Scientist: What is the target?

Colleague: It is a carboxymuconolactone decarboxylase family protein from Chloroflexia, possibly just one domain of it.

Scientist: The target sequence is MSLRIDYTKSQQAIYRAMGGVGKAIKDTGLELSLIELVNIRASQINGCAYCLSLHIPDALKTGITQEQIDLVSAWEECGDLFTDREQAALRWTEHNTCIADTGHDDEAWAAVTAVFSEDEAMALTWAIAAINTWNRIAVPMRRPIRRVGA

The starting design, a 91-residue minibinder, is GVLEGLSDEQKYDFLEDALFEVVIDNPESQHYIENVFDILEEFYELAKEGDDLEEIVNNVKDEDAKEVGRKLLKYEKEGKLEELAEKARRR

Modelled complex:
């Protein structure tokens, strides 16, 4: 698959600014493992193979297990394999990623506010928006996957 | 070395450009794009205290900073950082 435009070089100032967004999200103190689950789930929904090829190895470094990665697309059926915070974050990820189709019901928001503070909920919402932004760049530009061990 | 004669502000500009170039040029390092500013801040704090890039790389503590730093030293030895250093001197 050939890259349409190399967005790491064309309009590089914007690419660099997105790196800054990522730093700001990490600086909130939201769990890195949680952020990587968000990244994986949004990327699955949006079909971003490149983003999955980056975030799955990164998630494993945070202590997320291979079993969790294999099952995250079906997280609602997994019982306590995912914590209450992880379940709420995954529900919020699915709703916000599919925003044009789902609307926003009060149940998804109630799940977020039950386990996240206001600042944490805002950080989570930014993390979801950020990965969706990367998906919307990488997929249309046909960014090739990163092979394991490459 | 490439840092000699640079003010603190010029060192920051140089390090930002150099670290981004290393991250972008090396496919195995592109996942550091979200960490690059953390890496930059660590390098910059050390660069305020000295001009020797190898010494700075040897003293960074973050593992990602060490990996990127090793590539940065390779670029210095290959002469790839001179244009960026000249750019920083002009600004």

Where does it sit?

Colleague: Mainly along the target helix bearing Y15, R16, G19, G20, K23 and K26. The binder's first helix supplies F20, I24 and several acidic residues, and its second supplies I33, N35, F37 and D38. All structures and binding effects here are computed, not measured, and may be mistaken.

Scientist: The first trial changes F to I at position 20, E to K at 34 and F to L at 37. F20 rests on target R16, E34 grazes the area around target G22 and K26, and F37 covers target G19, G20 and K23.

Colleague: Predicted affinity falls sharply, and no reliable complex emerges. Glycines leave helix backbone exposed, which a flat ring may cover better than leucine. The new lysine also faces target lysines, so there are several suspects.

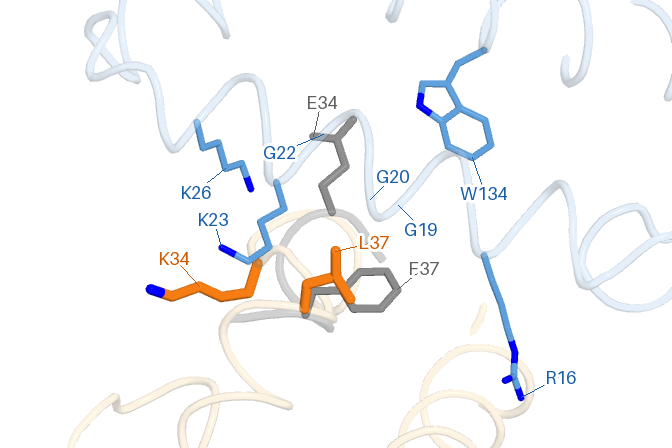
Binder E34K and F37L overlaid on the earlier pose near target G19, G20 and K23, with old side chains gray, new ones orange and target residues blue. Only one of the repeated predictions is pictured each time, with dashes for its possible hydrogen bonds; the text goes by what most predictions agree on, which may be fewer bonds.

Scientist: Back on the starting design, what about E to D at position 16, E to L at 34 and N to H at 35? E16 pairs with target R16, E34 makes only glancing contact, and N35 hydrogen-bonds to target K26.

Colleague: The variant ranks lower, with its placement uncertain. A shorter acid might not reach the arginine, and leucine removes a negative charge near the target's lysines.

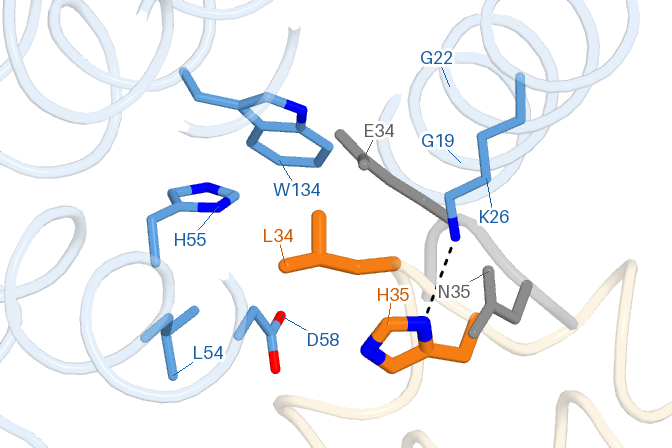
Binder E34L and N35H near target G22 and K26.

Scientist: Next come H to Q at position 31, E to S at 34 and F to E at 37. H31 brushes target L54 and D58, E34 skims target G22, and F37 lies over the target's glycines.

Colleague: This is predicted to be strongly deleterious, and the binder finds no dependable position. Charged glutamate is plausibly a poor cover for the glycine patch, though it isn't tested alone.

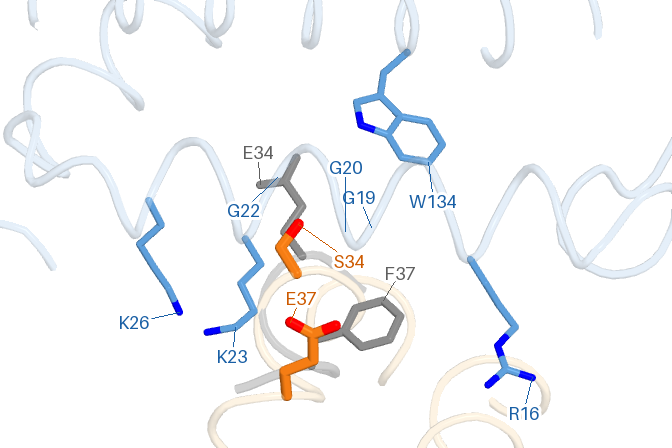
Binder E34S and F37E near target G19, G20 and K23.

Scientist: Suppose we change E to A at position 16, F to M at 20 and I to L at 33. E16 and F20 both meet target R16, while I33 leans on target Y15.

Colleague: That is expected to reduce affinity greatly. The docking is too uncertain to read, but removing an acid and a ring together may leave the arginine poorly held.

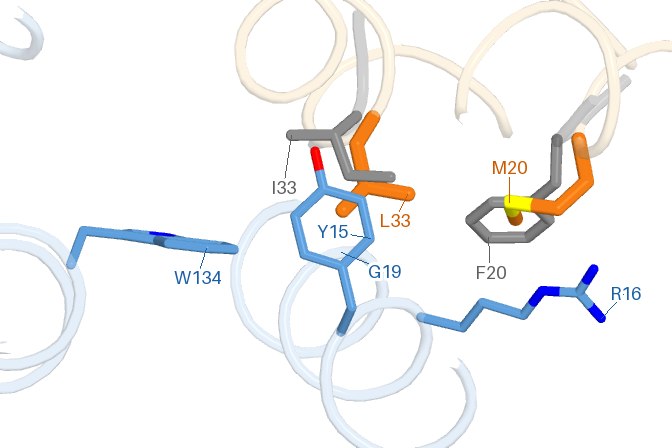
Binder I33L and F20M near target Y15 and R16.

Scientist: And E to D at position 16, I to F at 33 and N to D at 35? The original residues contact target R16, Y15 and K26, respectively.

Colleague: Predicted affinity falls, with no trustworthy binding mode. Phenylalanine may crowd the target's Y15, but the three effects can't be separated.

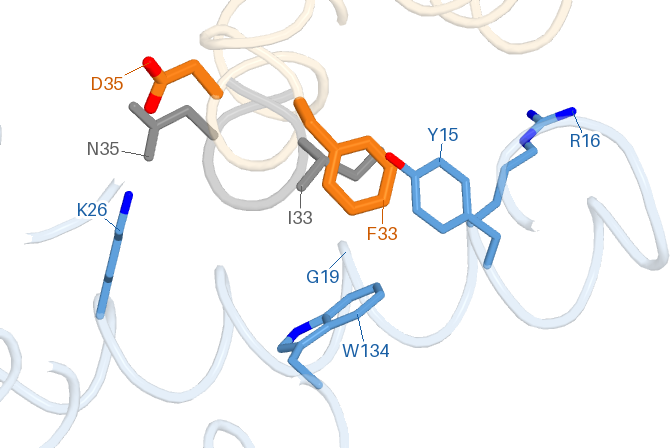
Binder I33F and N35D near target Y15 and K26.

Scientist: Another trial changes D to E at position 17, I to N at 24 and D to W at 38. D17 pairs with target R16, I24 nestles among target T8, K9, Q12 and Y15, and D38 pairs with target K23 close to target D27.

Colleague: It ranks far lower and lacks a clear docking position. Asparagine probably can't replace isoleucine's nonpolar contact, and tryptophan trades a salt bridge for considerable bulk.

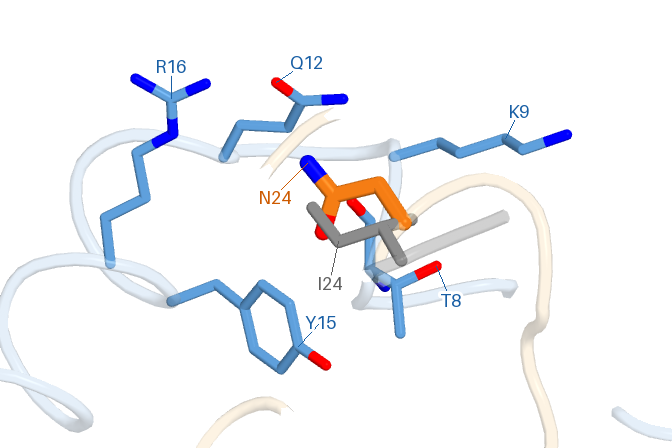
Binder I24N among target T8, K9, Q12 and Y15.

Scientist: What about E to D at position 28, E to D at 34 and F to Y at 37? E28 has no stable partner, E34 only grazes the target, and F37 covers target G19, G20 and K23.

Colleague: These are predicted to be beneficial, and the variant becomes the parent sequence. Binder D28 forms a salt bridge with target R146, D34 gains a backbone-mediated hydrogen bond with target K26, and Y37 keeps the ring's contacts. Binder Q30 also engages target Y7, although E16 loses its salt bridge. The shorter acids may fit their surroundings better, but the credit is shared.

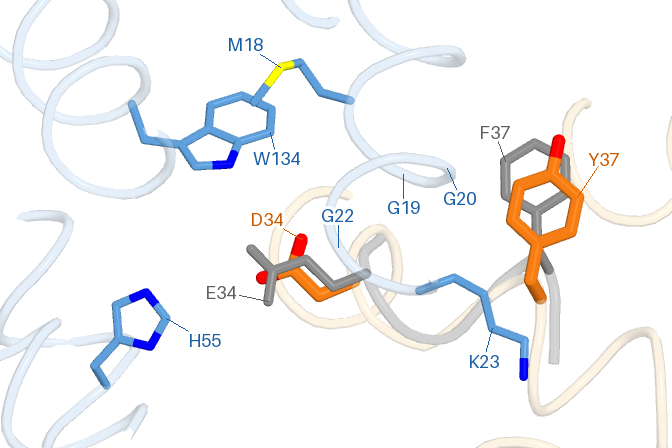
Binder F37Y and E34D near target G19, G20, G22 and K23.

Scientist: On that parent, take E to N at position 16, D to L at 25 and Q to I at 30. E16 now hardly reaches target R16, and D25 pairs with target K9. Q30 hydrogen-bonds to target Y7, Y15 and R143 and lies against target Y50 and W134.

Colleague: Predicted affinity drops steeply. The binder shifts: I30 touches target R146 instead, L25 has no lasting contact, N16 stays marginal, and D28 loses its salt bridge. Isoleucine's side chain can't make glutamine's hydrogen bonds, which may have helped set the orientation.

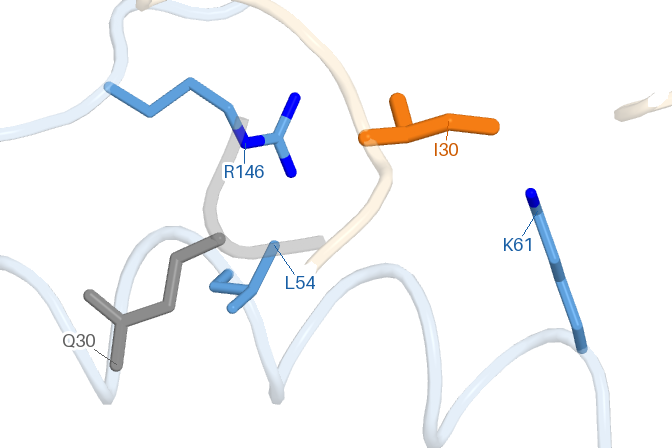
Binder Q30I near target L54, K61 and R146, with the old binder overlaid on the new pose.

Scientist: How about F to L at position 20, I to T at 33 and N to E at 35? F20 rests on target R16, I33 on target Y15 and W134, and N35 just brushes target K26.

Colleague: The set is predicted to be highly deleterious, leaving the complex unresolved. Losing the ring and putting polar threonine against two target aromatics could both weaken the packing.

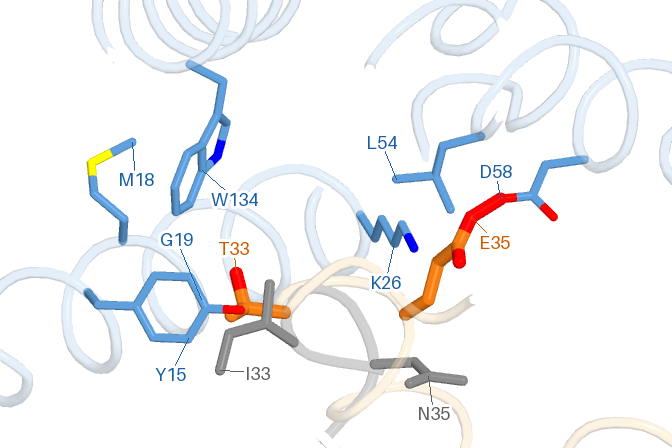
Binder I33T and N35E near target Y15, K26 and W134.

Scientist: Then consider F to Y at position 20, I to L at 24 and D to V at 38. F20 meets target R16, I24 fits against target K9, Q12 and Y15, and D38 bridges to target K23 and K26.

Colleague: Together they are predicted to be neutral, so the parent sequence stays. Binder Y20 still rests on target R16 and L24 on target Y15, while V38 disengages. Binder D17 loses its salt bridge, but H31 gains contact with target L54. Keeping a ring at 20 and a nonpolar chain at 24 seems tolerable, though gains and losses may cancel.

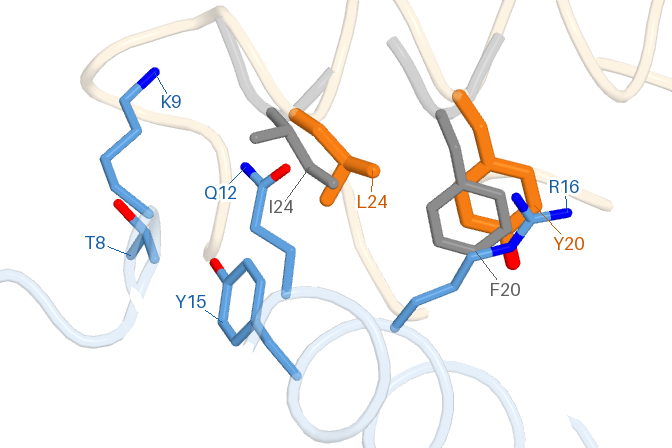
Binder I24L and F20Y near target Q12, Y15 and R16.

Scientist: Now we change I to H at position 24, D to Y at 28 and D to L at 34. I24 adjoins target K9, Q12 and Y15, D28 pairs with target R146, and D34 hydrogen-bonds with target K26.

Colleague: The design ranks much lower and has no convincing placement. It gives up two acids near positive target residues and makes position 24 more polar, either of which could be costly.

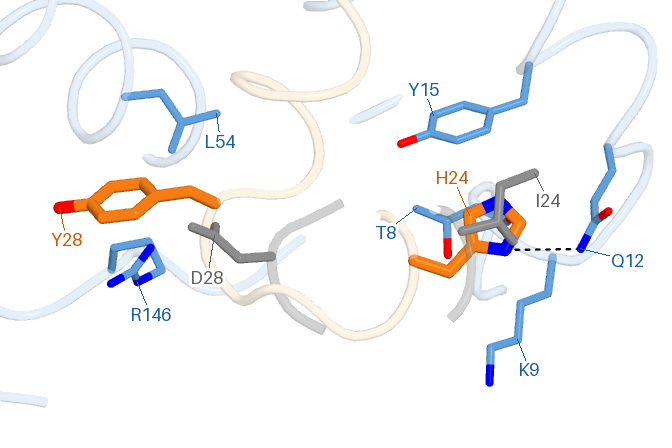
Binder I24H and D28Y near target Q12, Y15 and R146.

Scientist: What happens with I to E at position 24, H to E at 31 and Y to L at 37? I24 sits by target Y15, H31 touches and hydrogen-bonds to target R146, and Y37 covers the target's glycines.

Colleague: A large loss of affinity is expected, and the binding geometry is unreliable. Charge at 24 and loss of the ring at 37 probably disturb both helices' footholds.

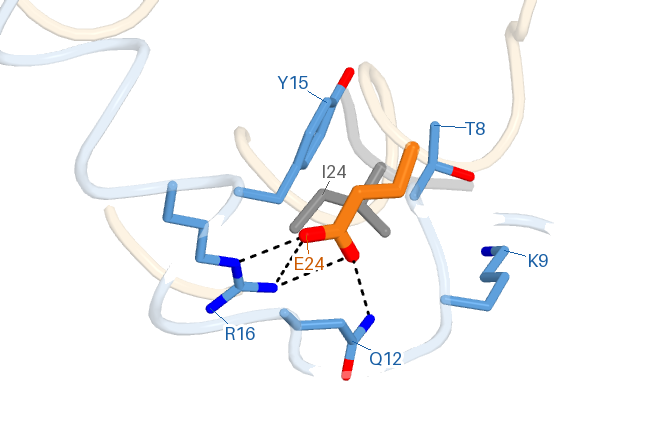
Binder I24E near target K9, Q12 and Y15.

Scientist: Next are V to L at position 23, S to F at 29 and N to D at 35. V23 has no steady target contact, S29 hydrogen-bonds to target Y15, and N35 grazes target K26.

Colleague: Predicted affinity rises, making this the parent sequence. Binder D35 forms a salt bridge with target K26. L23 and F29 make no sustained contact, yet binder F20, I24 and I33 gain packing, while D25 and D28 lose their salt bridges. The new charge pair may help, but D35 also appears in an earlier losing trial, so its value may depend on its neighbors.

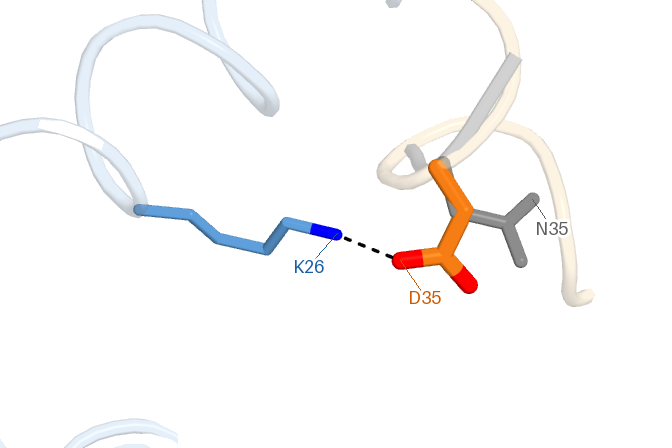
Binder N35D beside target K26.

Scientist: From there, take V to I at position 2, D to Q at 38 and I to M at 39. Neither V2, in a loop, nor I39 engages the target. D38 pairs with target K23 and K26 but lies near target D27.

Colleague: This is expected to enhance affinity, and all three substitutions enter the parent sequence. Binder Q38 lies against target K23 without the salt bridges, I2 and M39 remain out of contact, and D34 loses its hydrogen bond. Relieving repulsion from target D27 might contribute, though neutral valine at 38 brings no net gain in its own trial. The contacts don't fully explain the result.

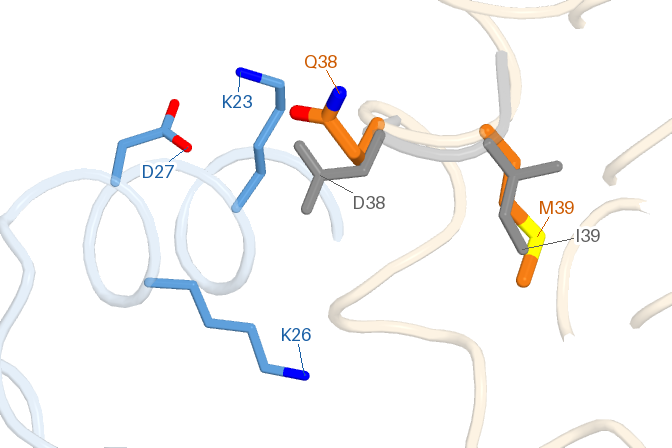
Binder D38Q and I39M near target K23, K26 and D27.

Scientist: What about F to R at position 20, I to K at 24 and Y to L at 37? F20 now touches target Y15 and R16, I24 sits among target T8, K9, Q12 and Y15, and Y37 spans target G19, G20 and K23.

Colleague: That ranks far lower, without a credible complex. Positive side chains would face the target's R16 and K9, and the glycine patch again loses its ring.

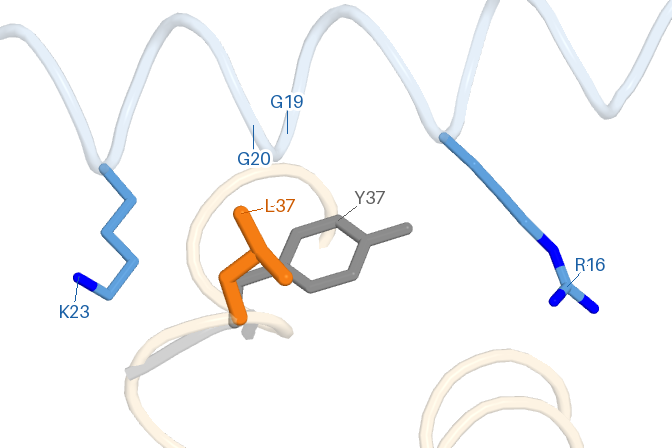
Binder Y37L overlaid on the earlier pose near target G19, G20 and K23.

Scientist: And L to S at position 23, D to S at 34 and Y to W at 37? L23 brushes target Y15, D34 rests on target G22, and Y37 covers target G19, G20 and K23.

Colleague: Predicted affinity falls a long way, and the placement is doubtful. Tryptophan may be too large for this patch, although either serine could also be responsible.

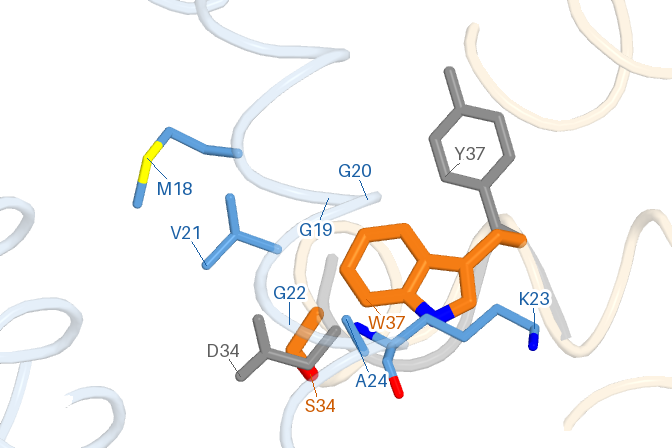
Binder D34S and Y37W overlaid on the earlier pose near target G19, G20, G22 and K23.

Scientist: Consider S to D at position 7, I to E at 24 and I to V at 33. S7 is in a loop with no stable target contact, I24 meets target T8, K9, Q12 and Y15, and I33 touches target Y15, G19 and W134.

Colleague: The combination is predicted to be strongly deleterious. Binder E24 gains a hydrogen bond to target Q12 and a salt bridge to target R16, but E16 loses its own bridge to that arginine. Binder V33 no longer reaches target G19, F20 leaves target Y15, and D7 stays unengaged. The new polar contacts apparently don't repay the lost nonpolar fit.

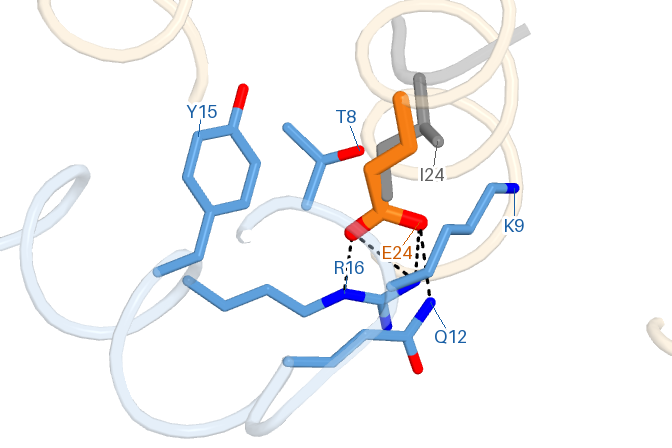
Binder I24E near target Q12, Y15 and R16.

Scientist: Which design is best overall?

Colleague: The parent sequence that gains I2, Q38 and M39. It ranks far higher than the start, with a confidently predicted interface. Its sequence is GILEGLSDEQKYDFLEDALFEVLIDNPDFQHYIDDVYQMLEEFYELAKEGDDLEEIVNNVKDEDAKEVGRKLLKYEKEGKLEELAEKARRR

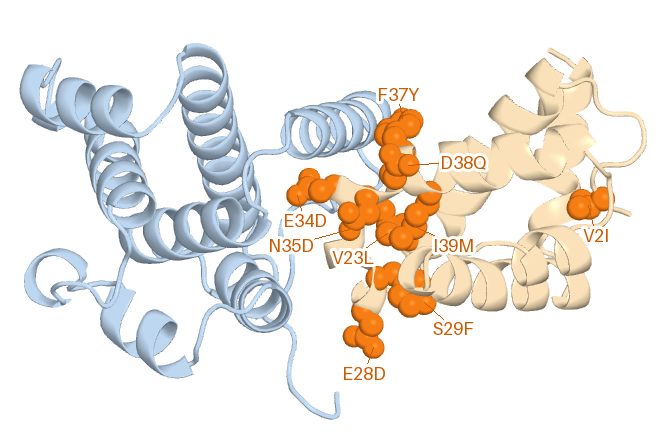
The final complex, with the target pale blue, the binder pale orange and side chains that differ from the start as orange spheres.

Scientist: So what does this target want from a binder?

Colleague: Substitutions always come in groups, so each preference is an inference. The predictions favor a nonpolar center: phenylalanine or tyrosine at binder position 20 against target R16, isoleucine or leucine at 24 beside target Y15, and isoleucine at 33 against target Y15, G19 and W134. At 37 they favor a single aromatic ring over the target's glycines.

Around that center, they favor binder acids at 16 and 17 for target R16, at 35 for target K26 and at 41 for target K23. The best design also has aspartate at 34 against target G22, histidine at 31 by target L54 and R146, and uncharged glutamine at 38 against target K23.

They disfavor polar or charged residues at 24, losing the ring at 20 or 37, tryptophan at 37, replacing Q30 with isoleucine, and positive charges facing the target's lysines and arginines. An extra salt bridge appears to be a poor trade when it costs the central packing.